The target is heme-degrading monooxygenase HmoA from Thermomonosporaceae.

Target sequence: MAQVKVSARDTSQRSEIRVLVYLREPEGERGVIAEAYGRARELLEGTPGLRGDQLLRSVTDPRRFTLVMEWESRRAYAAWEKAHRERGHRSPLRPYQDRERPGGHYEVFALAAGRTFRQGDAVGVSP

Starting antibody Fv, with heavy (HC) and light (LC) chains each numbered sequentially: VH: QVQLQETGGGLVQPGASMKLSCKASGFTINDYNIYWVRQRPGQGLEWVAWIEAGSTVSDYNDKVKGRATITRDTSSNTAYLQMSSLTSEDTAVYYCARLEIDKAYWGQGTTVTVSS VL: DIVLTQTPLTLPVSPGQRATISCRASQSSGYFGDPKIQWYQQKPGQPPKLLVYWTSNLASGVPARFSGSGSGTDFTLTIHPVEPEDFATYFCQQDGVLTLTFGGGTKLEIK

This is the structural model for those sequences.
């Protein structure tokens, strides 16, 4: 049985953007970041050019978290950031950003390479 | 040693075009973001354009958008800035630069004078 | 767009004294945080030289008499003590996602 999979080879040409926001949970305040992330997700719902977001927790330091935002392009992220900056909007996660982190409390990356494997899509469709 | 050298400046007439070159030595130009920044006589610094490392993705200051193009040629290890429809407001020293978070490398600049 | 306003335009100071140069951003940081501010030194006929990156970090080889600080919309470069080689023009700079913005400059002069 032959399978045809959709190639992800060309993702780097779209200049997709990843924004990583580094967070640290205050001592004695368990669950506050997960709760704030829930609110942030509601505010971000339907955002043009935002393809997804995830909240990560460090396995070696469980008080450290990272928000990952997936943007379709640098231009989409720039437009969103500009609009929110000009309106004075603030992230629900902002109180928990790790401002003492030596490399800064957030970073913006261009996707240099990557691929995604589709779970449960074991049989492709050939044209 | 990391070095950048601009050439192509000079006296041009209003309405003309120019093409500035930025030759890199000591590094592969395609591996880094490259910027053009200009400085009008007696004034401050103004960003003109940038081109992303390893791609053709670029952007421009609104004042030059539509009449400026930044490119690079990996075989000659050189970046370029082309501008058309020049006016006296484009008279400046033009620098190319490799700007990183904690490092900055600038050329010595090339002077463009647009005379009426 | 964010505008960076430097004050003063000209700062007379004697060697050995403290110089403080201000940079104000027209807008506070957006959704995730404050602007990250760079400081450059420029002497006549020379390209700019990076002194401080990300508001408070000294670039390699920059003397400890330079320091940067600030948050929100207000940022400063401090030189203490001022040395004769420090008389120059200083620019603050911010990276936007698609743009770079420079302040208008502050000329540090011998008093």
């Amino acid at each position: 049985m032959a399978q045809v999979k959709v190639s992800a080879r060309d993702t780097s040409q779209r200049s997709e953007i990843r924004v990583l926001v580094y967070l640290r949970e205050p001592e004695g305040e368990r669950g506050v970041i997960a709760e704030a992330y829930g609110r942030a997700r509601e505010l971000l719902e339907g955002t043009p050019g935002l393809r997804g977001d995830q909240l990560l927790r460090s396995v070696t330091d469980p008080r450290r978290f990272t928000l990952v935002m997936e943007w379709e392009s640098r231009r989409a992220y720039a437009a969103w950031e500009k609009a929110h900056r000009e309106r004075g909007h603030r992230s629900p996660l902002r109180p928990y950003q790790d401002r003492e982190r030596p490399g800064g409390h957030y970073e913006v990356f261009a996707l240099a390479a990557g691929r995604t494997f589709r779970q449960g899509d074991a049989v492709g469709v050939s044209p | 040693q990391v070095q950048l050298q601009e050439t192509g400046g000079g006296l041009v007439q209003p309405g003309a075009s120019m093409k500035l070159s930025c030759k890199a030595s000591g590094f592969t130009i395609n591996d880094y973001n490259i910027y053009w920044v200009r400085q009008r006589p007696g004034q401050g610094l103004e960003w003109v354009a940038w081109i992303e490392a390893g791609s053709t993705v670029s952007d421009y200051n609104d004042k030059v958008k539509g009449r400026a193009t930044i490119t690079r040629d990996t075989s000659s290890n050189t970046a370029y800035l082309q501008m058309s429809s020049l006016t006296s407001e484009d008279t400046a020293v033009y620098y190319c630069a490799r700007l990183e978070i904690d490092k900055a490398y600038w050329g010595q600049g090339t002077t463009v004078t647009v005379s009426s | 767009d964010i505008v960076l306003t430097q004050t003063p335009l000209t700062l007379p100071v004697s060697p050995g004294q403290r110089a403080t140069i201000s940079c104000r951003a027209s807008q506070s940081s957006g959704y995730f945080g404050d602007p990250k501010i760079q400081w450059y030194q420029q002497k006549p006929g020379q390209p700019p030289k990076l002194l401080v990156y990300w508001t408070s970090n000294l670039a390699s080889g920059v003397p400890a008499r330079f320091s940067g600080s600030g948050s929100g919309t207000d940022f400063t470069l401090t030189i203490h003590p001022v040395e004769p080689e420090d008389f120059a023009t200083y620019f603050c700079q911010q990276d936007g996602v698609l743009t770079l913005t420079f302040g208008g400059g502050t000329k540090l002069e011998i008093k």

Every structure and binding effect described here is a computational prediction, not a measurement.

## HC 57, LC 33 and LC 98

How does HC p.Val57Glu + LC p.Gly33Arg + LC p.Leu98Phe affect recognition of the target?

Prediction: Recognition improves.

In CDR-H2, Val57 only grazes target Ser15, whereas Glu forms a salt bridge with target Arg74. In CDR-L1, Arg33 replaces glycine's faint contacts, resting against target Tyr106 and making a backbone hydrogen bond to Arg94. In CDR-L3, Phe98 keeps leucine's contacts with target Arg74 and Ala78 and adds Ile17 and Val108. Any of these could contribute, and all three enter the working design.

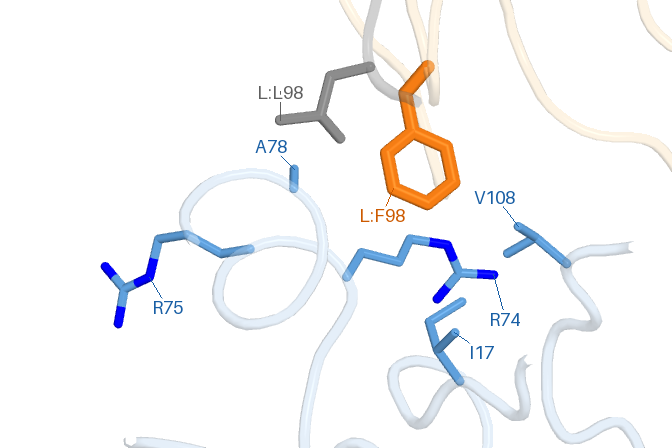
LC p.Leu98Phe near target Ile17, Arg74, Ala78 and Val108, with the old side chain gray, the new one orange and target residues blue. Only one of the repeated predictions is pictured each time, with dashes for its possible hydrogen bonds; a bond that most other predictions lack is treated as absent in the text.

## Tryptophan at LC 31

Does LC p.Tyr31Trp improve binding?

Prediction: Yes, by a large margin.

LC Tyr31 sits among target Trp80, His84, His89, Arg90 and Ser91, with a backbone hydrogen bond to Ser91. Tryptophan keeps all this, reaches Leu43, Leu44 and Pro92, and adds a backbone hydrogen bond to Arg94. Its larger ring system probably fills a partly hydrophobic pocket more completely. The working design takes on Trp31.

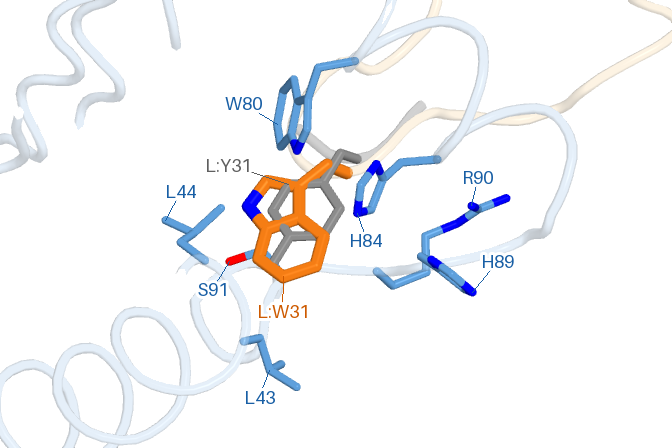
LC p.Tyr31Trp among target Leu43, Leu44, Trp80 and His84.

## LC 30, 33 and 54

Does LC p.Gly30Asp + LC p.Gly33's successor change, p.Arg33Ile, + LC p.Trp54Asn help or harm binding?

Prediction: It harms binding badly.

In the working design, LC Gly30 hydrogen-bonds through its backbone to target Arg94, LC Arg33 pairs with target Glu81, and CDR-L2 Trp54 lies against target Gly103. The variant cannot be placed reliably on the target, so its contacts are unknown and no single mutation can be blamed. None is kept.

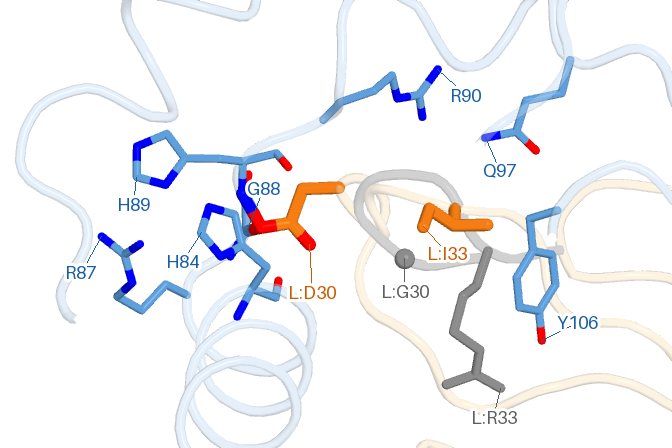
LC p.Gly30Asp + LC p.Arg33Ile with target His84, Arg90 and Tyr106.

## HC 55, LC 29 and LC 31

Is binding better after HC p.Ser55Arg + LC p.Ser29Ala + LC p.Trp31Gly?

Prediction: No, it is much worse.

HC Ser55 only brushes target Arg14, while LC Ser29 hydrogen-bonds to target Arg90 and LC Trp31 fills its pocket. Again, no trustworthy complex emerges. Removing the tryptophan side chain is a plausible cause, though the other mutations may contribute. The working design stands.

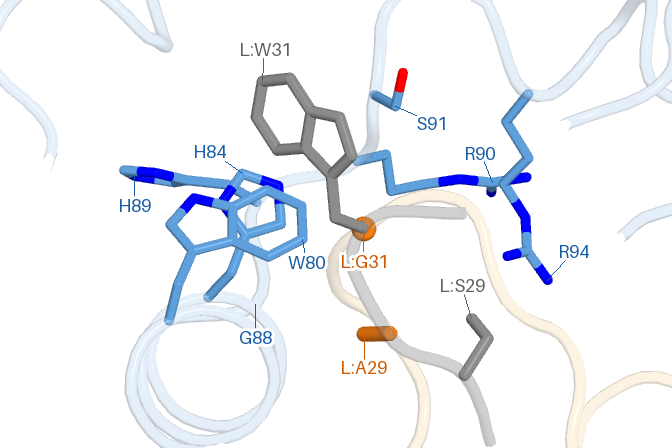
LC p.Ser29Ala + LC p.Trp31Gly with target Trp80, His84, Arg90 and Arg94.

## HC 57, LC 31 and LC 33

What does HC p.Glu57Val + LC p.Trp31Tyr + LC p.Arg33Gly do to recognition?

Prediction: Recognition suffers greatly.

These are all returns to starting residues. HC Val57 touches target Arg74 but cannot form a salt bridge. LC Tyr31 falls short of target Leu43, Leu44 and Pro92, and LC Gly33 gives up target Glu81 and Tyr106. Charge pairing and pocket filling decline together, so their shares cannot be separated. The variant is dropped.

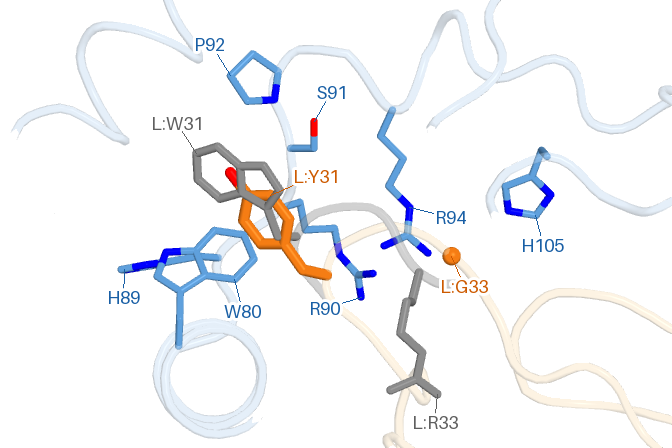
LC p.Trp31Tyr + LC p.Arg33Gly with target Trp80, Pro92, Arg94 and His105.

## Phenylalanine at LC 35

Does LC p.Pro35Phe strengthen binding?

Prediction: Yes.

Pro35 in CDR-L1 has no lasting contact with the target. Phenylalanine settles against target Arg85, which LC Gln27 stops leaning on, and LC Ser29 regains a hydrogen bond to target Arg94. Aromatic rings make good partners for arginine, which may explain the gain, although removing proline could also relax the loop. Phe35 joins the working design.

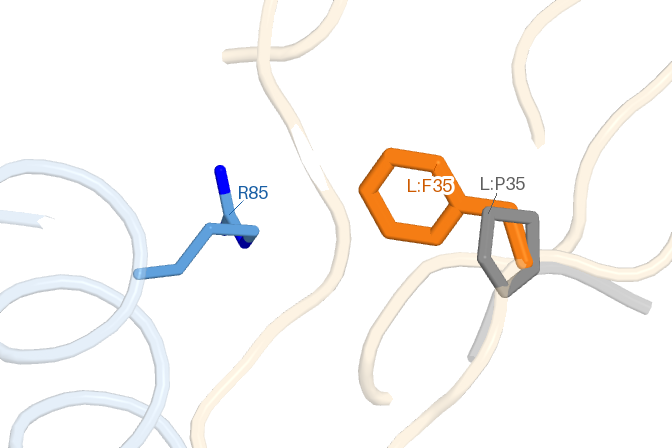
LC p.Pro35Phe beside target Arg85.

## Arginine at LC 34

Is LC p.Asp34Arg a help or a harm?

Prediction: A harm, and a large one.

Asp34 in CDR-L1 forms salt bridges with target Arg94 and Arg99 and touches His105. Arginine holds no steady contact with the target. The reversal removes those attractions and probably brings repulsion from this basic patch. Asp34 stays.

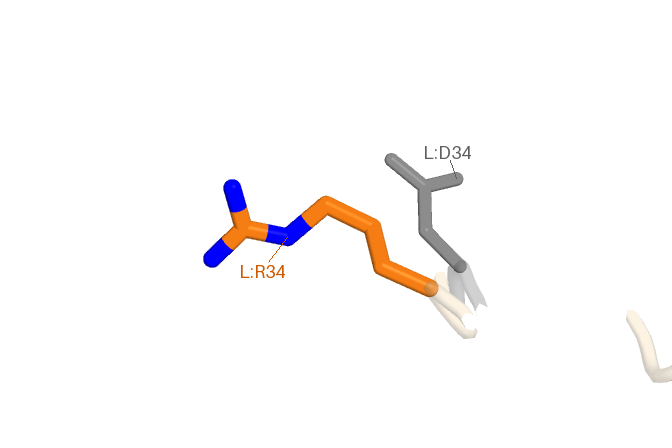
LC p.Asp34Arg, with the old binder laid onto the new pose and no target residue close enough to draw.

## HC 100, LC 31 and LC 33

After HC p.Glu100Asp + LC p.Trp31Tyr + LC p.Arg33Ser, is binding better or not?

Prediction: It is far worse.

Neither acid at position 100 in CDR-H3 engages the target steadily. LC Tyr31 picks up target Glu81 but loses Leu43, Leu44 and Pro92. LC Ser33 retains contact with target Tyr106 and Arg94, but not the Glu81 salt bridge. The light-chain changes are the likelier causes, though neither is isolated. Nothing carries forward.

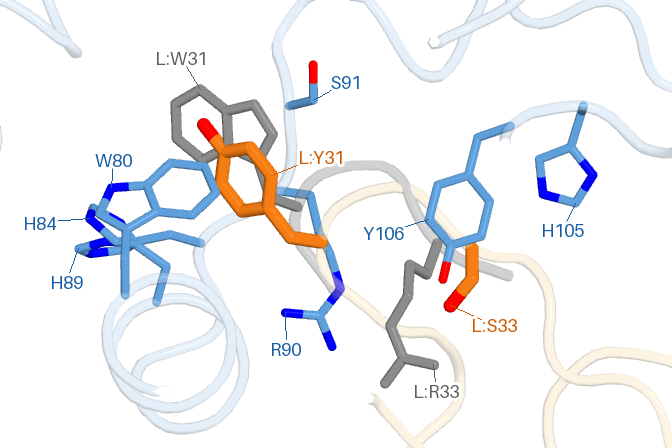
LC p.Trp31Tyr + LC p.Arg33Ser with target Trp80, His84 and Tyr106.

## Asparagine at LC 30

How does recognition respond to LC p.Gly30Asn?

Prediction: It suffers heavily.

Asparagine keeps glycine's backbone hydrogen bond to target Arg94, hydrogen-bonds to Glu81 and touches Arg85. Meanwhile, LC Arg33 loses its bond to target Arg94, and LC Val97 leaves target Ala78. The contacts alone do not explain so large a drop; the loop may need glycine's small size or backbone freedom. Gly30 is retained.

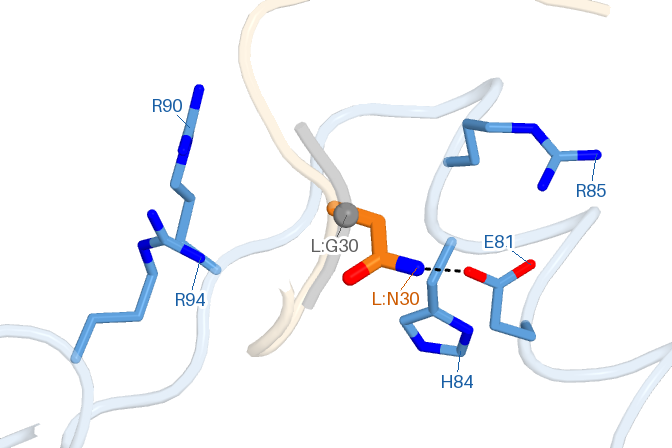
LC p.Gly30Asn near target Glu81, Arg85 and Arg94.

## Methionine at LC 32

Does LC p.Phe32Met improve binding?

Prediction: No, it makes binding much worse.

Phe32 in CDR-L1 nestles among target Val19, Val21, Met69, Tyr77, Trp80 and Tyr106. Methionine keeps Val21 and Tyr106 but trades the rest for Ser91, Leu93 and Gln97. The backbone hydrogen bond to target His105 goes, as does LC Arg33's salt bridge. This pocket seems to need a flat, rigid ring as well as hydrophobicity, and Phe32 remains.

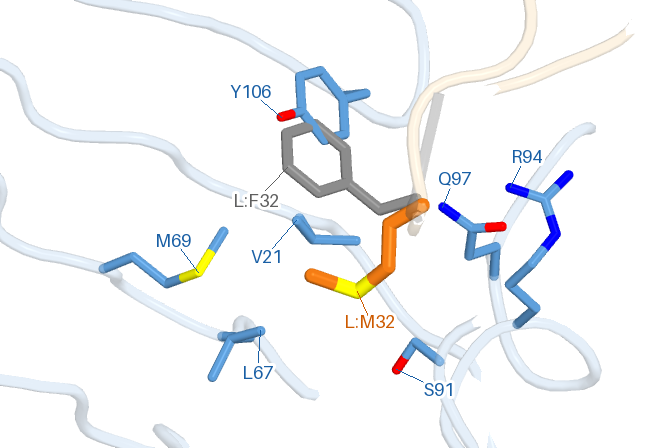
LC p.Phe32Met among target Val21, Met69, Gln97 and Tyr106.

## Tyrosine at LC 34

Does LC p.Asp34Tyr help binding or harm it?

Prediction: It does considerable harm.

Tyrosine lies against the same target residues as aspartate, Arg94, Arg99 and His105, and hydrogen-bonds to Arg94 and His105. Being neutral, however, it forms no salt bridges. Together with the arginine variant, this suggests that negative charge is what matters here. The working design keeps Asp34.

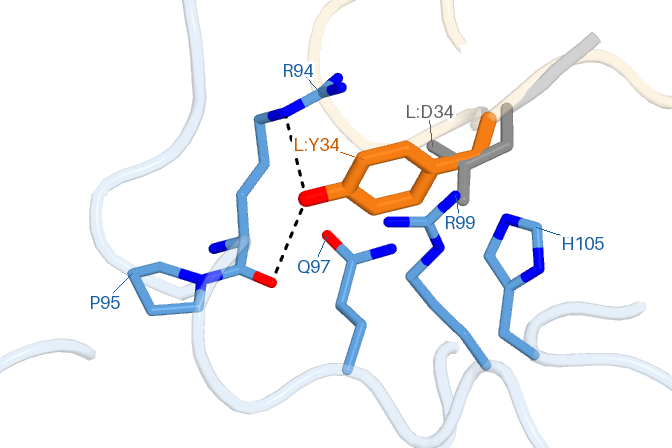
LC p.Asp34Tyr near target Arg94, Arg99 and His105.

## Glutamine at LC 31

Is binding any better with LC p.Trp31Gln?

Prediction: No, it is far worse.

Of tryptophan's target partners, glutamine keeps only Trp80, His84 and Arg90, and the backbone hydrogen bonds disappear. Neighbouring LC Phe32 also loses target Val19 and Tyr77. A smaller, polar side chain probably leaves the pocket underfilled and the loop less well seated. Trp31 stays.

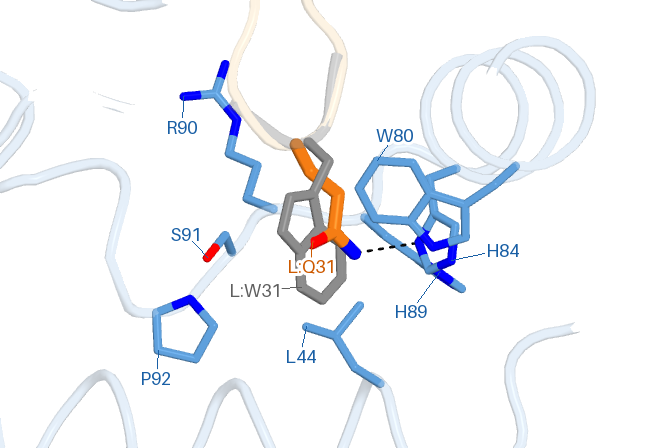
LC p.Trp31Gln with target Leu44, Trp80, His84 and Arg90.

## Leucine at LC 31

What is the effect of LC p.Trp31Leu on recognition?

Prediction: Recognition declines sharply.

Leucine preserves much of tryptophan's contact, including the backbone hydrogen bond to target Ser91, but misses Leu43, Leu44 and Pro92. LC Phe32 again slips away from target Val19 and Tyr77. Tyrosine and glutamine miss the same part of the pocket, so reach appears to count for more than hydrophobicity alone. The mutation is set aside.

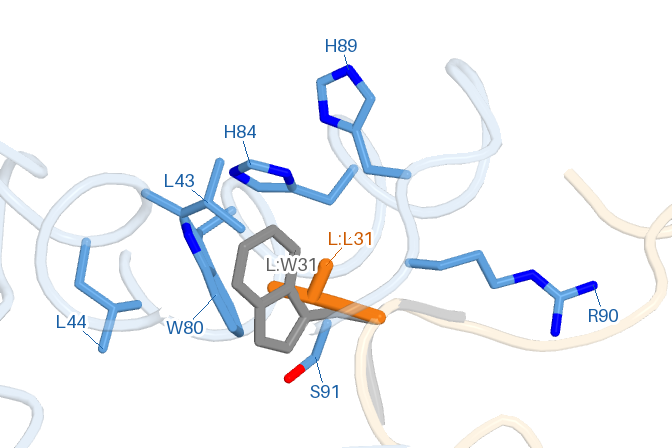
LC p.Trp31Leu with target Leu43, Leu44, Trp80 and Ser91.

## Arginine at LC 98

Does LC p.Phe98Arg make binding stronger?

Prediction: No, it makes it much weaker.

LC Phe98 contacts target Ile17, Arg74, Tyr77 and Ala78. Arginine loses Ile17 and Tyr77 and brings positive charge close to target Arg74 and Arg75. HC Glu57 also loses its salt bridge with Arg74. Repulsion probably compounds the loss of nonpolar contact, and Phe98 is kept.

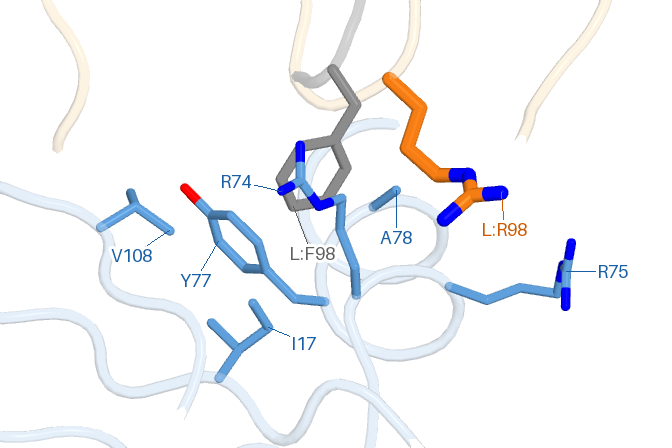
LC p.Phe98Arg near target Ile17, Arg74, Arg75 and Tyr77.

## Asparagine at LC 27

Does LC p.Gln27Asn help or harm?

Prediction: Neither, really.

Gln27 in CDR-L1 hydrogen-bonds to target Arg85, which the shorter asparagine hardly reaches. That bond seems to be worth little, perhaps because water can stand in for it. With no clear gain, the working design keeps Gln27.

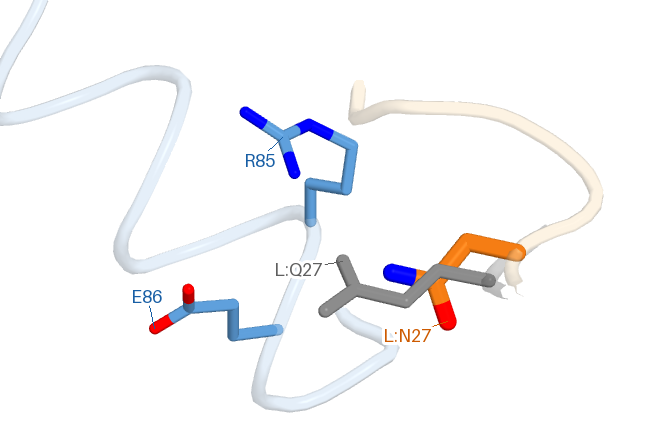
LC p.Gln27Asn near target Arg85 and Glu86.

## Isoleucine at LC 30

Is binding better after LC p.Gly30Ile, or not?

Prediction: It is much worse.

Isoleucine touches target Glu81 and Arg85 but loses glycine's backbone hydrogen bond to Arg94. LC Gln27, Ser29 and Trp31 also lose hydrogen bonds, to target Arg85, Arg90 and Ser91 respectively. With both polar and nonpolar replacements faring poorly, a side chain here probably disturbs the loop's fit. Gly30 stays.

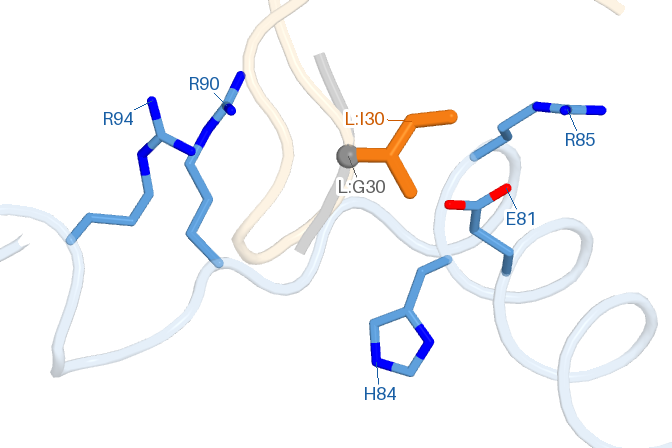
LC p.Gly30Ile near target Glu81, Arg85, Arg90 and Arg94.

## The design and its target

The best design carries HC p.Val57Glu + LC p.Tyr31Trp + LC p.Gly33Arg + LC p.Pro35Phe + LC p.Leu98Phe. It is predicted to bind far better than the starting antibody, with a confidently modelled interface.

Its sequence: VH: QVQLQETGGGLVQPGASMKLSCKASGFTINDYNIYWVRQRPGQGLEWVAWIEAGSTESDYNDKVKGRATITRDTSSNTAYLQMSSLTSEDTAVYYCARLEIDKAYWGQGTTVTVSS VL: DIVLTQTPLTLPVSPGQRATISCRASQSSGWFRDFKIQWYQQKPGQPPKLLVYWTSNLASGVPARFSGSGSGTDFTLTIHPVEPEDFATYFCQQDGVFTLTFGGGTKLEIK

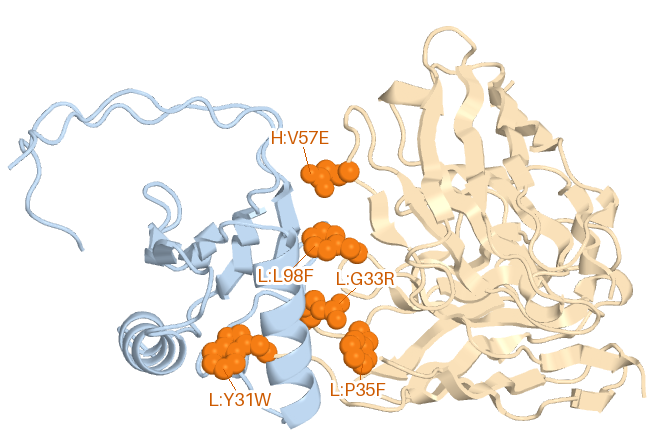
The whole final complex, with the target pale blue, the binder pale orange and side chains that differ from the start as orange spheres.

The predictions favor an interface carried mainly by CDR-L1. They prefer tryptophan at LC 31, reaching past target Trp80 to Leu43 and Leu44, and phenylalanine at LC 32, against target Val19, Met69 and Tyr77. Around this aromatic pair, they favor glycine at LC 30, aspartate at LC 34 facing target Arg94 and Arg99, and phenylalanine at LC 35 against target Arg85. LC 27 tolerates a shorter amide.

The best model also pairs LC Arg33 with target Glu81, surrounds target Arg74 with HC Glu52 and Glu57, and places LC Phe98 by target Ile17 and Tyr77. Arg33, Glu57 and Phe98 arrive together, so their individual benefits are less certain.

The predictions disfavor smaller side chains at LC 31, a flexible one at LC 32, added bulk at LC 30, loss of negative charge at LC 34, and positive charge at LC 34 or 98, where the target presents arginines of its own.